# Shaping a nanobody against ribonuclease Sa

The target is guanyl-specific ribonuclease Sa.

Target sequence: DVSGTVCLSALPPEATDTLNLIASDGPFPYSQDGVVFQNRESVLPTQSYGYYHEYTVITPGARTRGTRRIITGEATQEDYYTGDHYATFSLIDQTC

Starting nanobody, numbered sequentially along the chain: EVQLVESGGGVVQPGGSLRLSCAASGFTISSAYMYWYRQAAGIERELIASIMLTGGTYYADSVKGRFTISRDNSENTMYLQMNSLRAEDTGLYYCVKLGVASEYDSGDTPYYHWGQGTLVTVSS

Backbone model:
Amino acid sequence: DVSGTVCLSALPPEATDTLNLIASDGPFPYSQDGVVFQNRESVLPTQSYGYYHEYTVITPGARTRGTRRIITGEATQEDYYTGDHYATFSLIDQTC
Amino acid sequence: EVQLVESGGGVVQPGGSLRLSCAASGFTISSAYMYWYRQAAGIERELIASIMLTGGTYYADSVKGRFTISRDNSENTMYLQMNSLRAEDTGLYYCVKLGVASEYDSGDTPYYHWGQGTLVTVSS
Repeated sequence: DVSGTVCLSALPPEATDTLNLIASDGPFPYSQDGVVFQNRESVLPTQSYGYYHEYTVITPGARTRGTRRIITGEATQEDYYTGDHYATFSLIDQTC
Repeated sequence: EVQLVESGGGVVQPGGSLRLSCAASGFTISSAYMYWYRQAAGIERELIASIMLTGGTYYADSVKGRFTISRDNSENTMYLQMNSLRAEDTGLYYCVKLGVASEYDSGDTPYYHWGQGTLVTVSS
């Protein structure tokens, strides 16, 4: 289940960069950016294949892609943040 | 072709200031994640500052309050203003750009473009 709502201003600032890249359709740093998120563990609400897409949120200085992601859904302003590699998600409130 | 050319390094006394520049070509600097790293002899490279696409900044605790990262998009150049320099700031300073997927298929490993570095020596 979704762990509630988080203000965009409370997330790592790189989350805003990712949202801007999503709006511009890249260019993305990783080939995995934009792929379908399958939601196999049903942590997010169940939806059809292709409803969710995932994008990297950069962790500065990391030697790997890290654990931070944004998952988009098809509804207006439906963006989820995870900092723990898909274990938990929060709905992003871009107004705060 | 991505090119990053650092300049501004030199020898300075403790407490002094230097301003490093990184002239970028082959991409628009405001559209890339950009970093300053430094490397002292015998030590792994350390991320010391980054500038986000939106212009926000990050600093390592060791330099916070003394160093300022900035960019001038009209000159396609990134800067590092270094104030109150200390002996432990001595090292080779690198301008770094995070690559994009169209350049490389890195999988989960980030690909970075590195400059050649500019040497900063803080000694009395």

All structures and binding outcomes here are computed predictions, and none has been measured in an assay.

## CDR3 and the target's loops

In which direction does G107->M + P110->T move binding? Predicted binding deteriorates sharply. In the starting design, P110 of the binder's CDR3 loop rests against target Y30, R63 and T64, while G107 only grazes the surface. The variant has no reliable placement on the target. Glycine permits unusual backbone turns and proline restricts the backbone, so replacing both may upset the loop's shape.

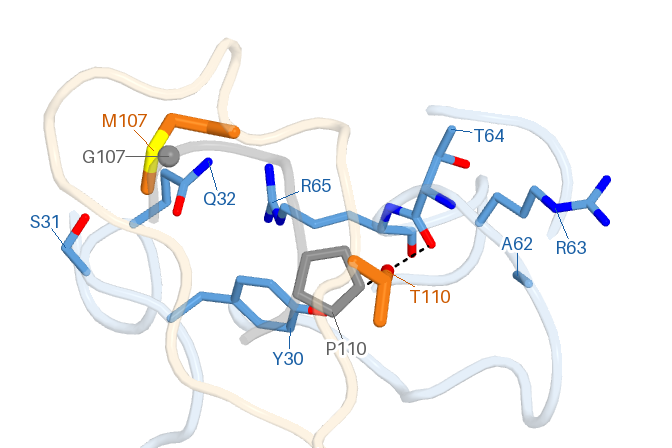
P110->T + G107->M near target Y30, Q32 and R63 to R65, with old side chains in gray, new ones in orange and target residues in blue. These views use one predicted model apiece and draw its polar contacts as dashes; the description keeps to bonds found in a majority of the models.

Is G107->S + P110->Y likely to harm binding? Yes, the predicted harm is large. Serine is a modest replacement for glycine, but tyrosine puts a bulky ring where the compact proline meets target Y30, R63 and T64. Again no dependable complex emerges, so the starting sequence remains the working design.

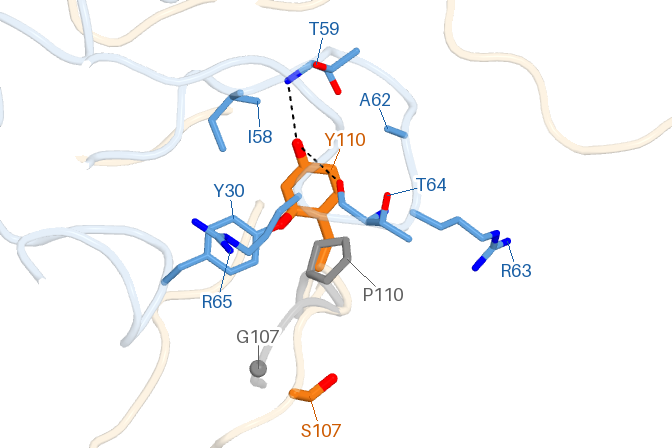
P110->Y + G107->S beside target Y30, I58 and A62 to R65.

How would the binder fare with G99->L + T109->W? Likely far worse than the working design. Binder G99 lightly brushes target P29, and T109 skims target Y30 and R63. With larger side chains at both, the binder's position becomes uncertain. A residue that makes little contact may still have no room to grow.

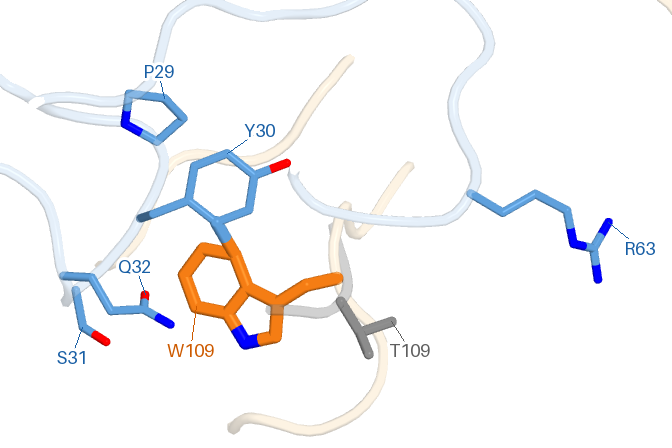
T109->W with target P29 to Q32 and R63.

## CDR2 and the target's helix

Does G56->S + Y58->E make a better binder? Yes, it is predicted to make a much better one. Neither original residue holds a steady contact with the target, and nor does the new S56. Binder E58, however, lies against P13 on the target's helix.

That contact may help, but E58 also comes close to the like-charged target E14, so the contacts do not readily explain a gain this large. Both substitutions enter the working design.

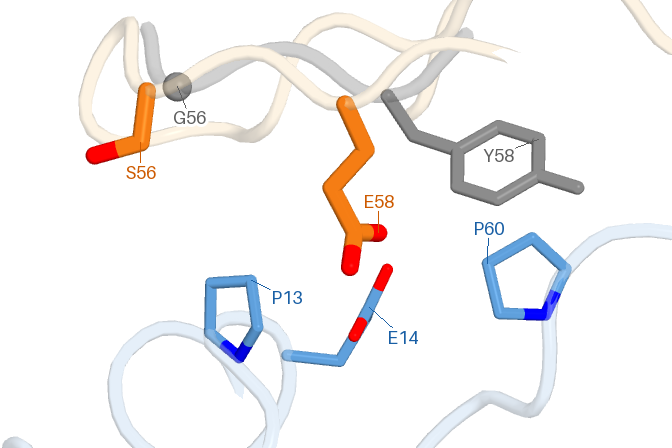
Y58->E + G56->S near target P13, E14 and P60.

How does M52->T + T109->Q compare with the working design? It probably outperforms it, and both substitutions are kept. Binder T52 retains methionine's contacts with target P13 and E14 but gives up D17. Nearby, binder Y33 gains a hydrogen bond to that aspartate and contact with target E14, while binder Y35 reaches target P60.

Binder Q109 stays as peripheral as threonine was. The shorter residue at 52 may let its neighbors settle closer, though this round cannot separate the two substitutions.

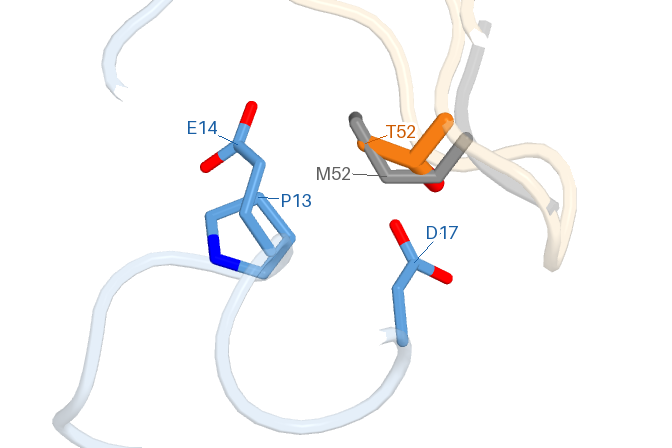
M52->T facing target P13, E14 and D17.

After T52->M + E58->Y, does the binder attach better than before? No, it is expected to attach far less well. Both restored residues leave target P13: M52 touches only target E14, and Y58 shifts to target P60. Binder Y33 also loses its new E14 contact and D17 hydrogen bond. Since Q109 is still present, this fits the idea that T52 helps Y33 sit well.

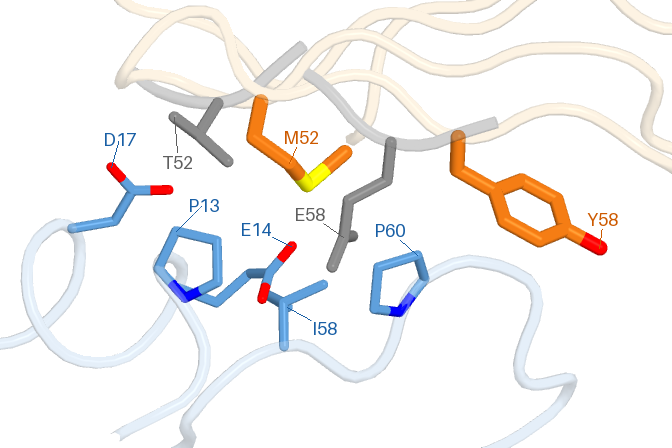
T52->M + E58->Y among target P13, E14, D17 and P60.

## The aspartates of CDR3

Which way does binding go with V100->Y + D105->S? It weakens in the prediction. Binder V100 touches target P27 and F28, whereas the larger tyrosine reaches only P27. Serine loses the hydrogen bond that binder D105 makes to target S31. Either loss could matter, and added contact between binder D108 and target R65 does not make up the difference.

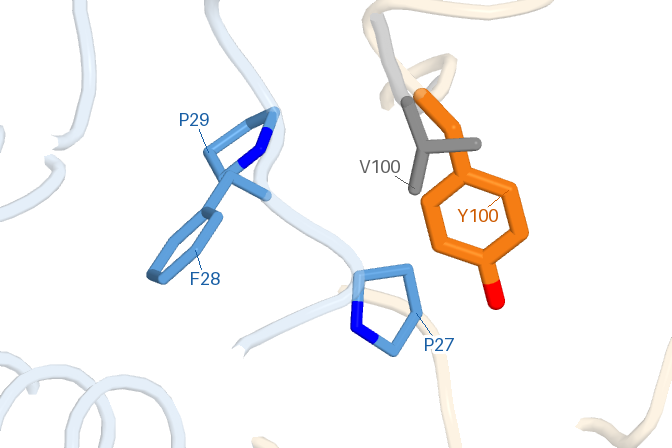
V100->Y alongside target P27, F28 and P29.

Should we expect G107->V + D108->W to hurt binding? Yes, it is likely harmful. Binder D108 hydrogen-bonds to target Q32 and holds target R65 through both a salt bridge and a backbone hydrogen bond. V107 and W108 merely lean on Q32, and binder A101 loses its backbone bond to target P29. Nonpolar bulk seems a poor trade for matched charges and hydrogen bonds.

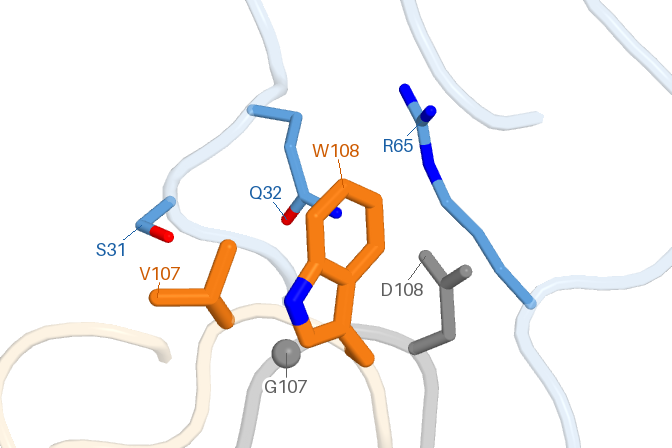
D108->W + G107->V near target S31, Q32 and R65.

## CDR1 and CDR2 around target D17

Were the binder to carry Y35->N + L53->E, how would it do? Likely much worse, with no trustworthy bound arrangement. In the working design, Y35 touches target P60, and L53 lies against target D17 and L21. Glutamate would bring negative charge to an aspartate and a nonpolar leucine, while asparagine removes the ring that meets P60. Either could be responsible.

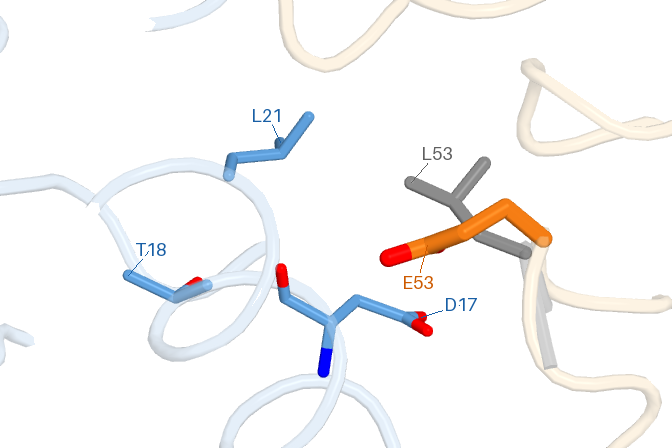
L53->E, with the variant overlaid on the earlier design's pose, near target D17, T18 and L21.

Is the binder any better with Y33->W + T54->A? No, it is predicted to be about the same, and the working design stands. Binder W33 keeps the hydrogen bond to target D17 and trades target E14 for L21 and P29. Meanwhile, binder L98 and A101 lose contact with target P29 and S31, respectively, perhaps offsetting any gain. Binder A54 still bonds to D17, because that link uses the backbone and needs no hydroxyl.

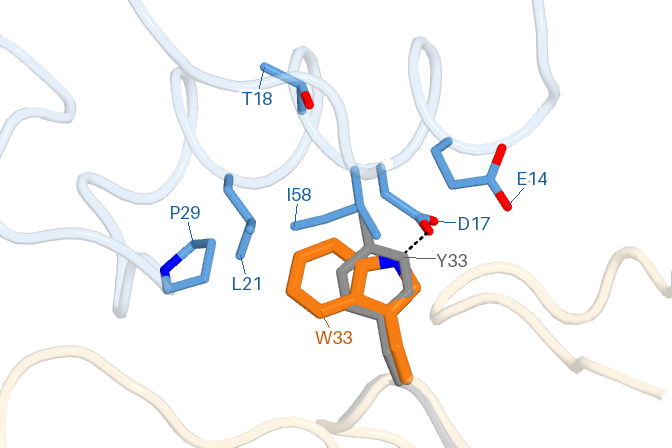
Y33->W among target E14, D17, L21, P29 and I58.

## The flanks of CDR3

How does Q109->T + Y112->L measure up? It probably outperforms the working design, and both substitutions are carried forward. Binder 109 returns to threonine and still only skims the target. Leucine gives up the hydrogen bond from binder Y112 to the backbone of target A62, with no steady contact in its place.

The gains appear elsewhere: binder L47 meets target G61, and binder S50 meets target P60. A small shift in how the nanobody sits may be worth more than the lost bond.

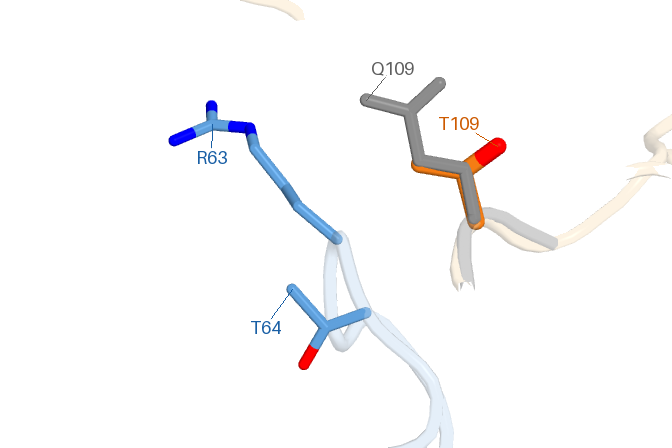
Q109->T next to target R63 and T64.

Does the binder hold on better after L98->M + S106->W? No, its predicted hold is weaker. Methionine keeps leucine's contacts with target P29 and I58. Tryptophan finds no lasting partner where serine grazed target Y30, and neighboring binder G107 loses a backbone hydrogen bond to target Q32. The large ring may disturb this turn, although methionine could contribute too.

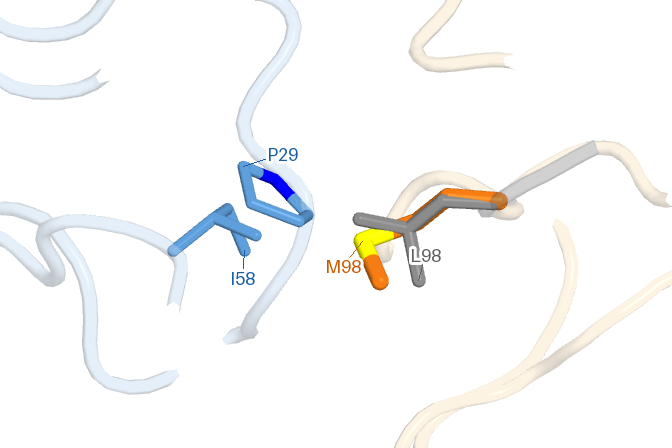
L98->M with target P29 and I58.

## Where CDR2 and CDR3 meet the target

What does T52->I + P110->F do to binding? Predicted binding falls steeply, and the binder finds no convincing position. Isoleucine replaces a small polar residue beside target P13 and E14, while phenylalanine replaces the proline against target R63 and T64. Crowding or a changed loop shape is plausible, but there are no reliable new contacts to check.

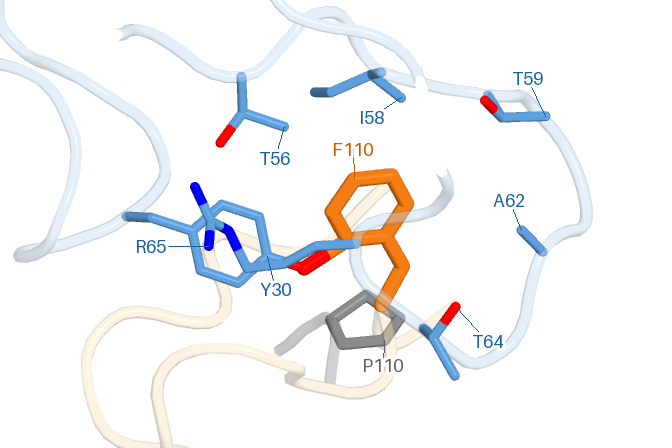
P110->F near target Y30, I58, A62, T64 and R65.

Is T52->M + G99->P likely to be damaging? Yes, severely so in the prediction, which yields no well-defined complex. Earlier designs with M52 still dock against the target's helix, so suspicion falls on proline. It could force an unsuitable backbone shape where glycine brushes target P29, though it is not tested alone.

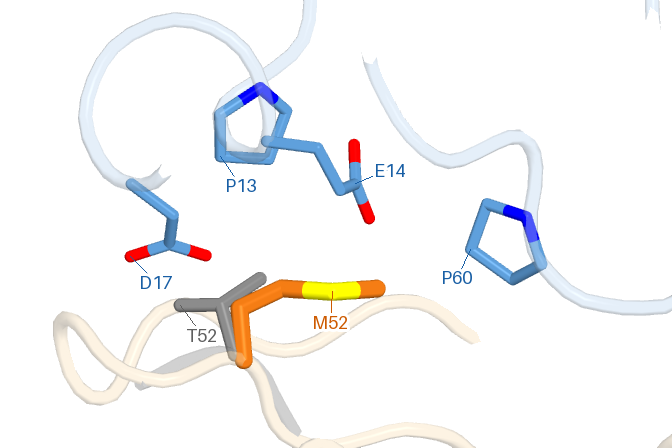
T52->M, with the variant overlaid on the earlier design's pose, beside target P13, E14, D17 and P60.

How would a binder with L98->I + A101->V fare? Likely far worse than the working design. Binder I98 keeps target I58 but loses P29. V101 retains the backbone bond to target F28, but loses alanine's bond to P29 and its contacts with Y30 and S31.

Binder S50 and D105 also let go of target P60 and S31, respectively. Both new side chains branch right next to the backbone, which may prevent a close fit.

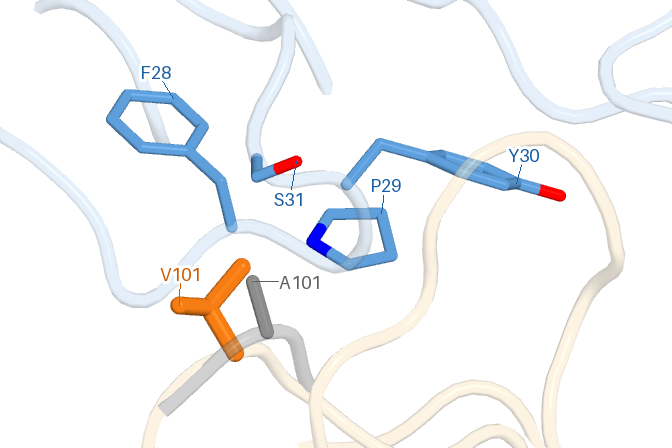
A101->V along target F28, P29, Y30 and S31.

Does L53->N + P110->G improve the binder? No, it is predicted to be much worse, without a credible docking arrangement. Asparagine removes the nonpolar side chain that meets target L21. Glycine removes the ring against target R63 and T64 and frees the backbone, so the pair may loosen separate parts of the interface at once.

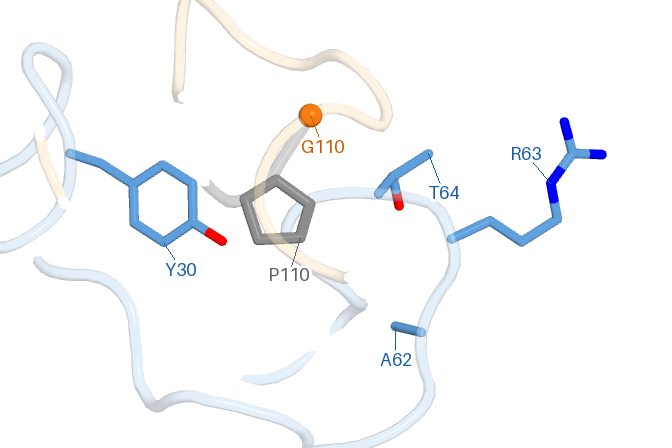
P110->G beside target Y30, A62, R63 and T64.

Where does T109->K + P110->S stand against the working design? It probably underperforms by a wide margin. Binder K109 remains peripheral, though it brings positive charge near target R63. S110 gains hydrogen bonds to target Y30 and the backbone of A62, R63 and T64.

Yet binder L47 loses target G61, L98 loses target P29, and G107 loses its bond to target Q32. New local bonds may come at the expense of the wider fit.

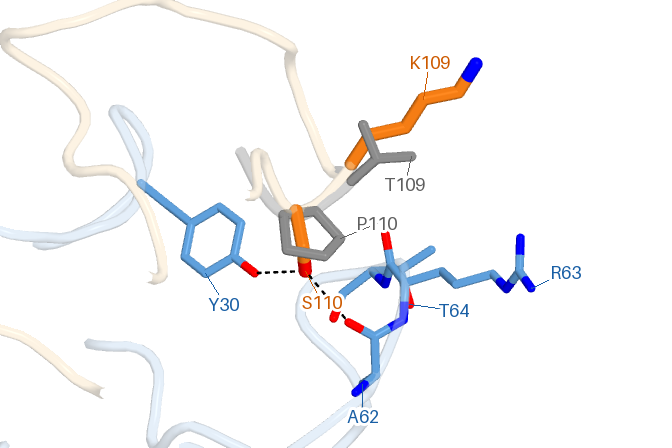
P110->S + T109->K with target Y30 and A62 to T64.

Will the binder attach better after T52->S + A101->G? No, it is expected to attach less well. Each substitution removes a methyl group. S52 loses target P13 and only grazes E14 and D17. G101 keeps its backbone bonds but no longer rests against target Y30 and S31. Binder E58 and V100 also lose target P13 and F28, respectively, suggesting that these small groups fill useful space.

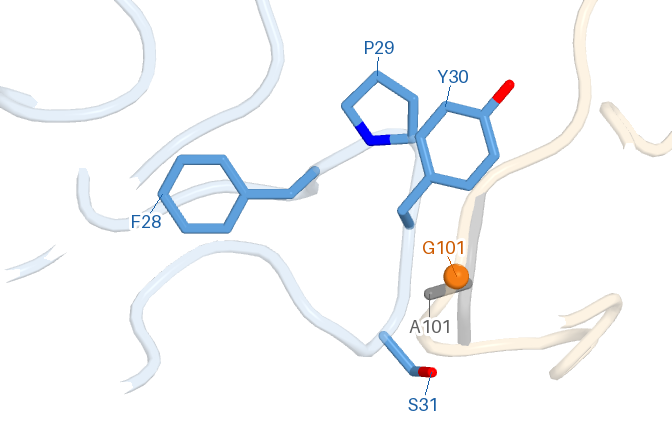
A101->G next to target F28, P29, Y30 and S31.

How does binding shift with D105->P + P110->V? It deteriorates greatly in the prediction. Binder P105 loses aspartate's hydrogen bond to target S31. V110 preserves the contacts with target R63 and T64, but binder L98 and V100 come away from the target's P27 to P29 stretch. Adding one proline and removing another may reshape CDR3 well beyond either site.

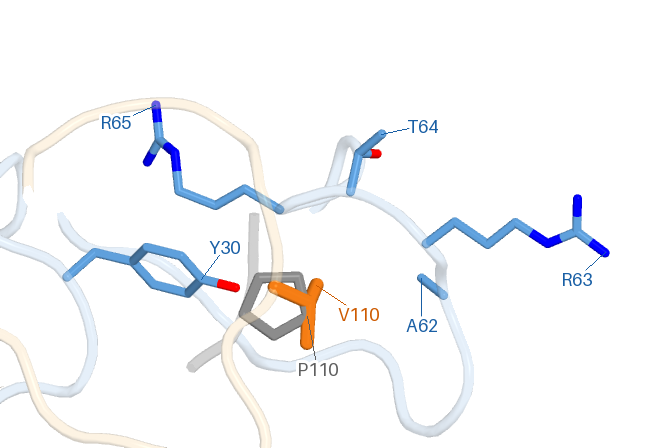
P110->V near target Y30 and A62 to R65.

## The whole interface

The best design is the one produced by Q109->T + Y112->L, and it is predicted to bind far better than the start. It carries M52->T + G56->S + Y58->E + Y112->L, with position 109 back at its original threonine.

Final sequence: EVQLVESGGGVVQPGGSLRLSCAASGFTISSAYMYWYRQAAGIERELIASITLTGSTEYADSVKGRFTISRDNSENTMYLQMNSLRAEDTGLYYCVKLGVASEYDSGDTPYLHWGQGTLVTVSS

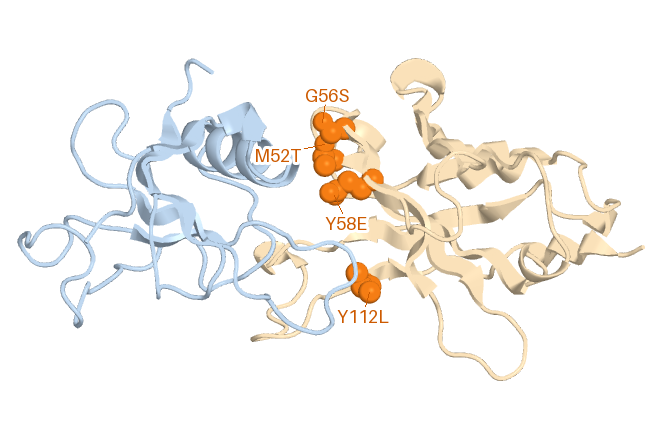
The final complex, with the target in pale blue, the binder in pale orange and side chains that differ from the start as orange spheres.

Because substitutions come in pairs, preferences at single positions are inferences. At the target's helix, the predictions favor a compact T52 together with S56 and E58, all touching target P13 in the final complex. They also favor nonpolar L53 against target L21 and an aromatic hydrogen-bond donor at binder 33. Target D17 bonds to that donor and to the backbone of binder 53 and 54, where alanine at 54 appears tolerated.

Along target P27 to S31, the favored binder residues are nonpolar L98 and V100, a small A101 that pairs backbone to backbone, and hydrogen-bonding D105. Binder Y35, L47 and S50 cover target P60, while acidic E44 and D108 pair with target R63 and R65, respectively.

The predictions also favor keeping binder G99, G107 and especially P110, which probably shape CDR3. Every pair that replaces this proline fares far worse, whatever the new side chain. They argue against extra bulk in CDR3, a polar or acidic residue at binder 53, and gaining local hydrogen bonds at the cost of the surrounding fit.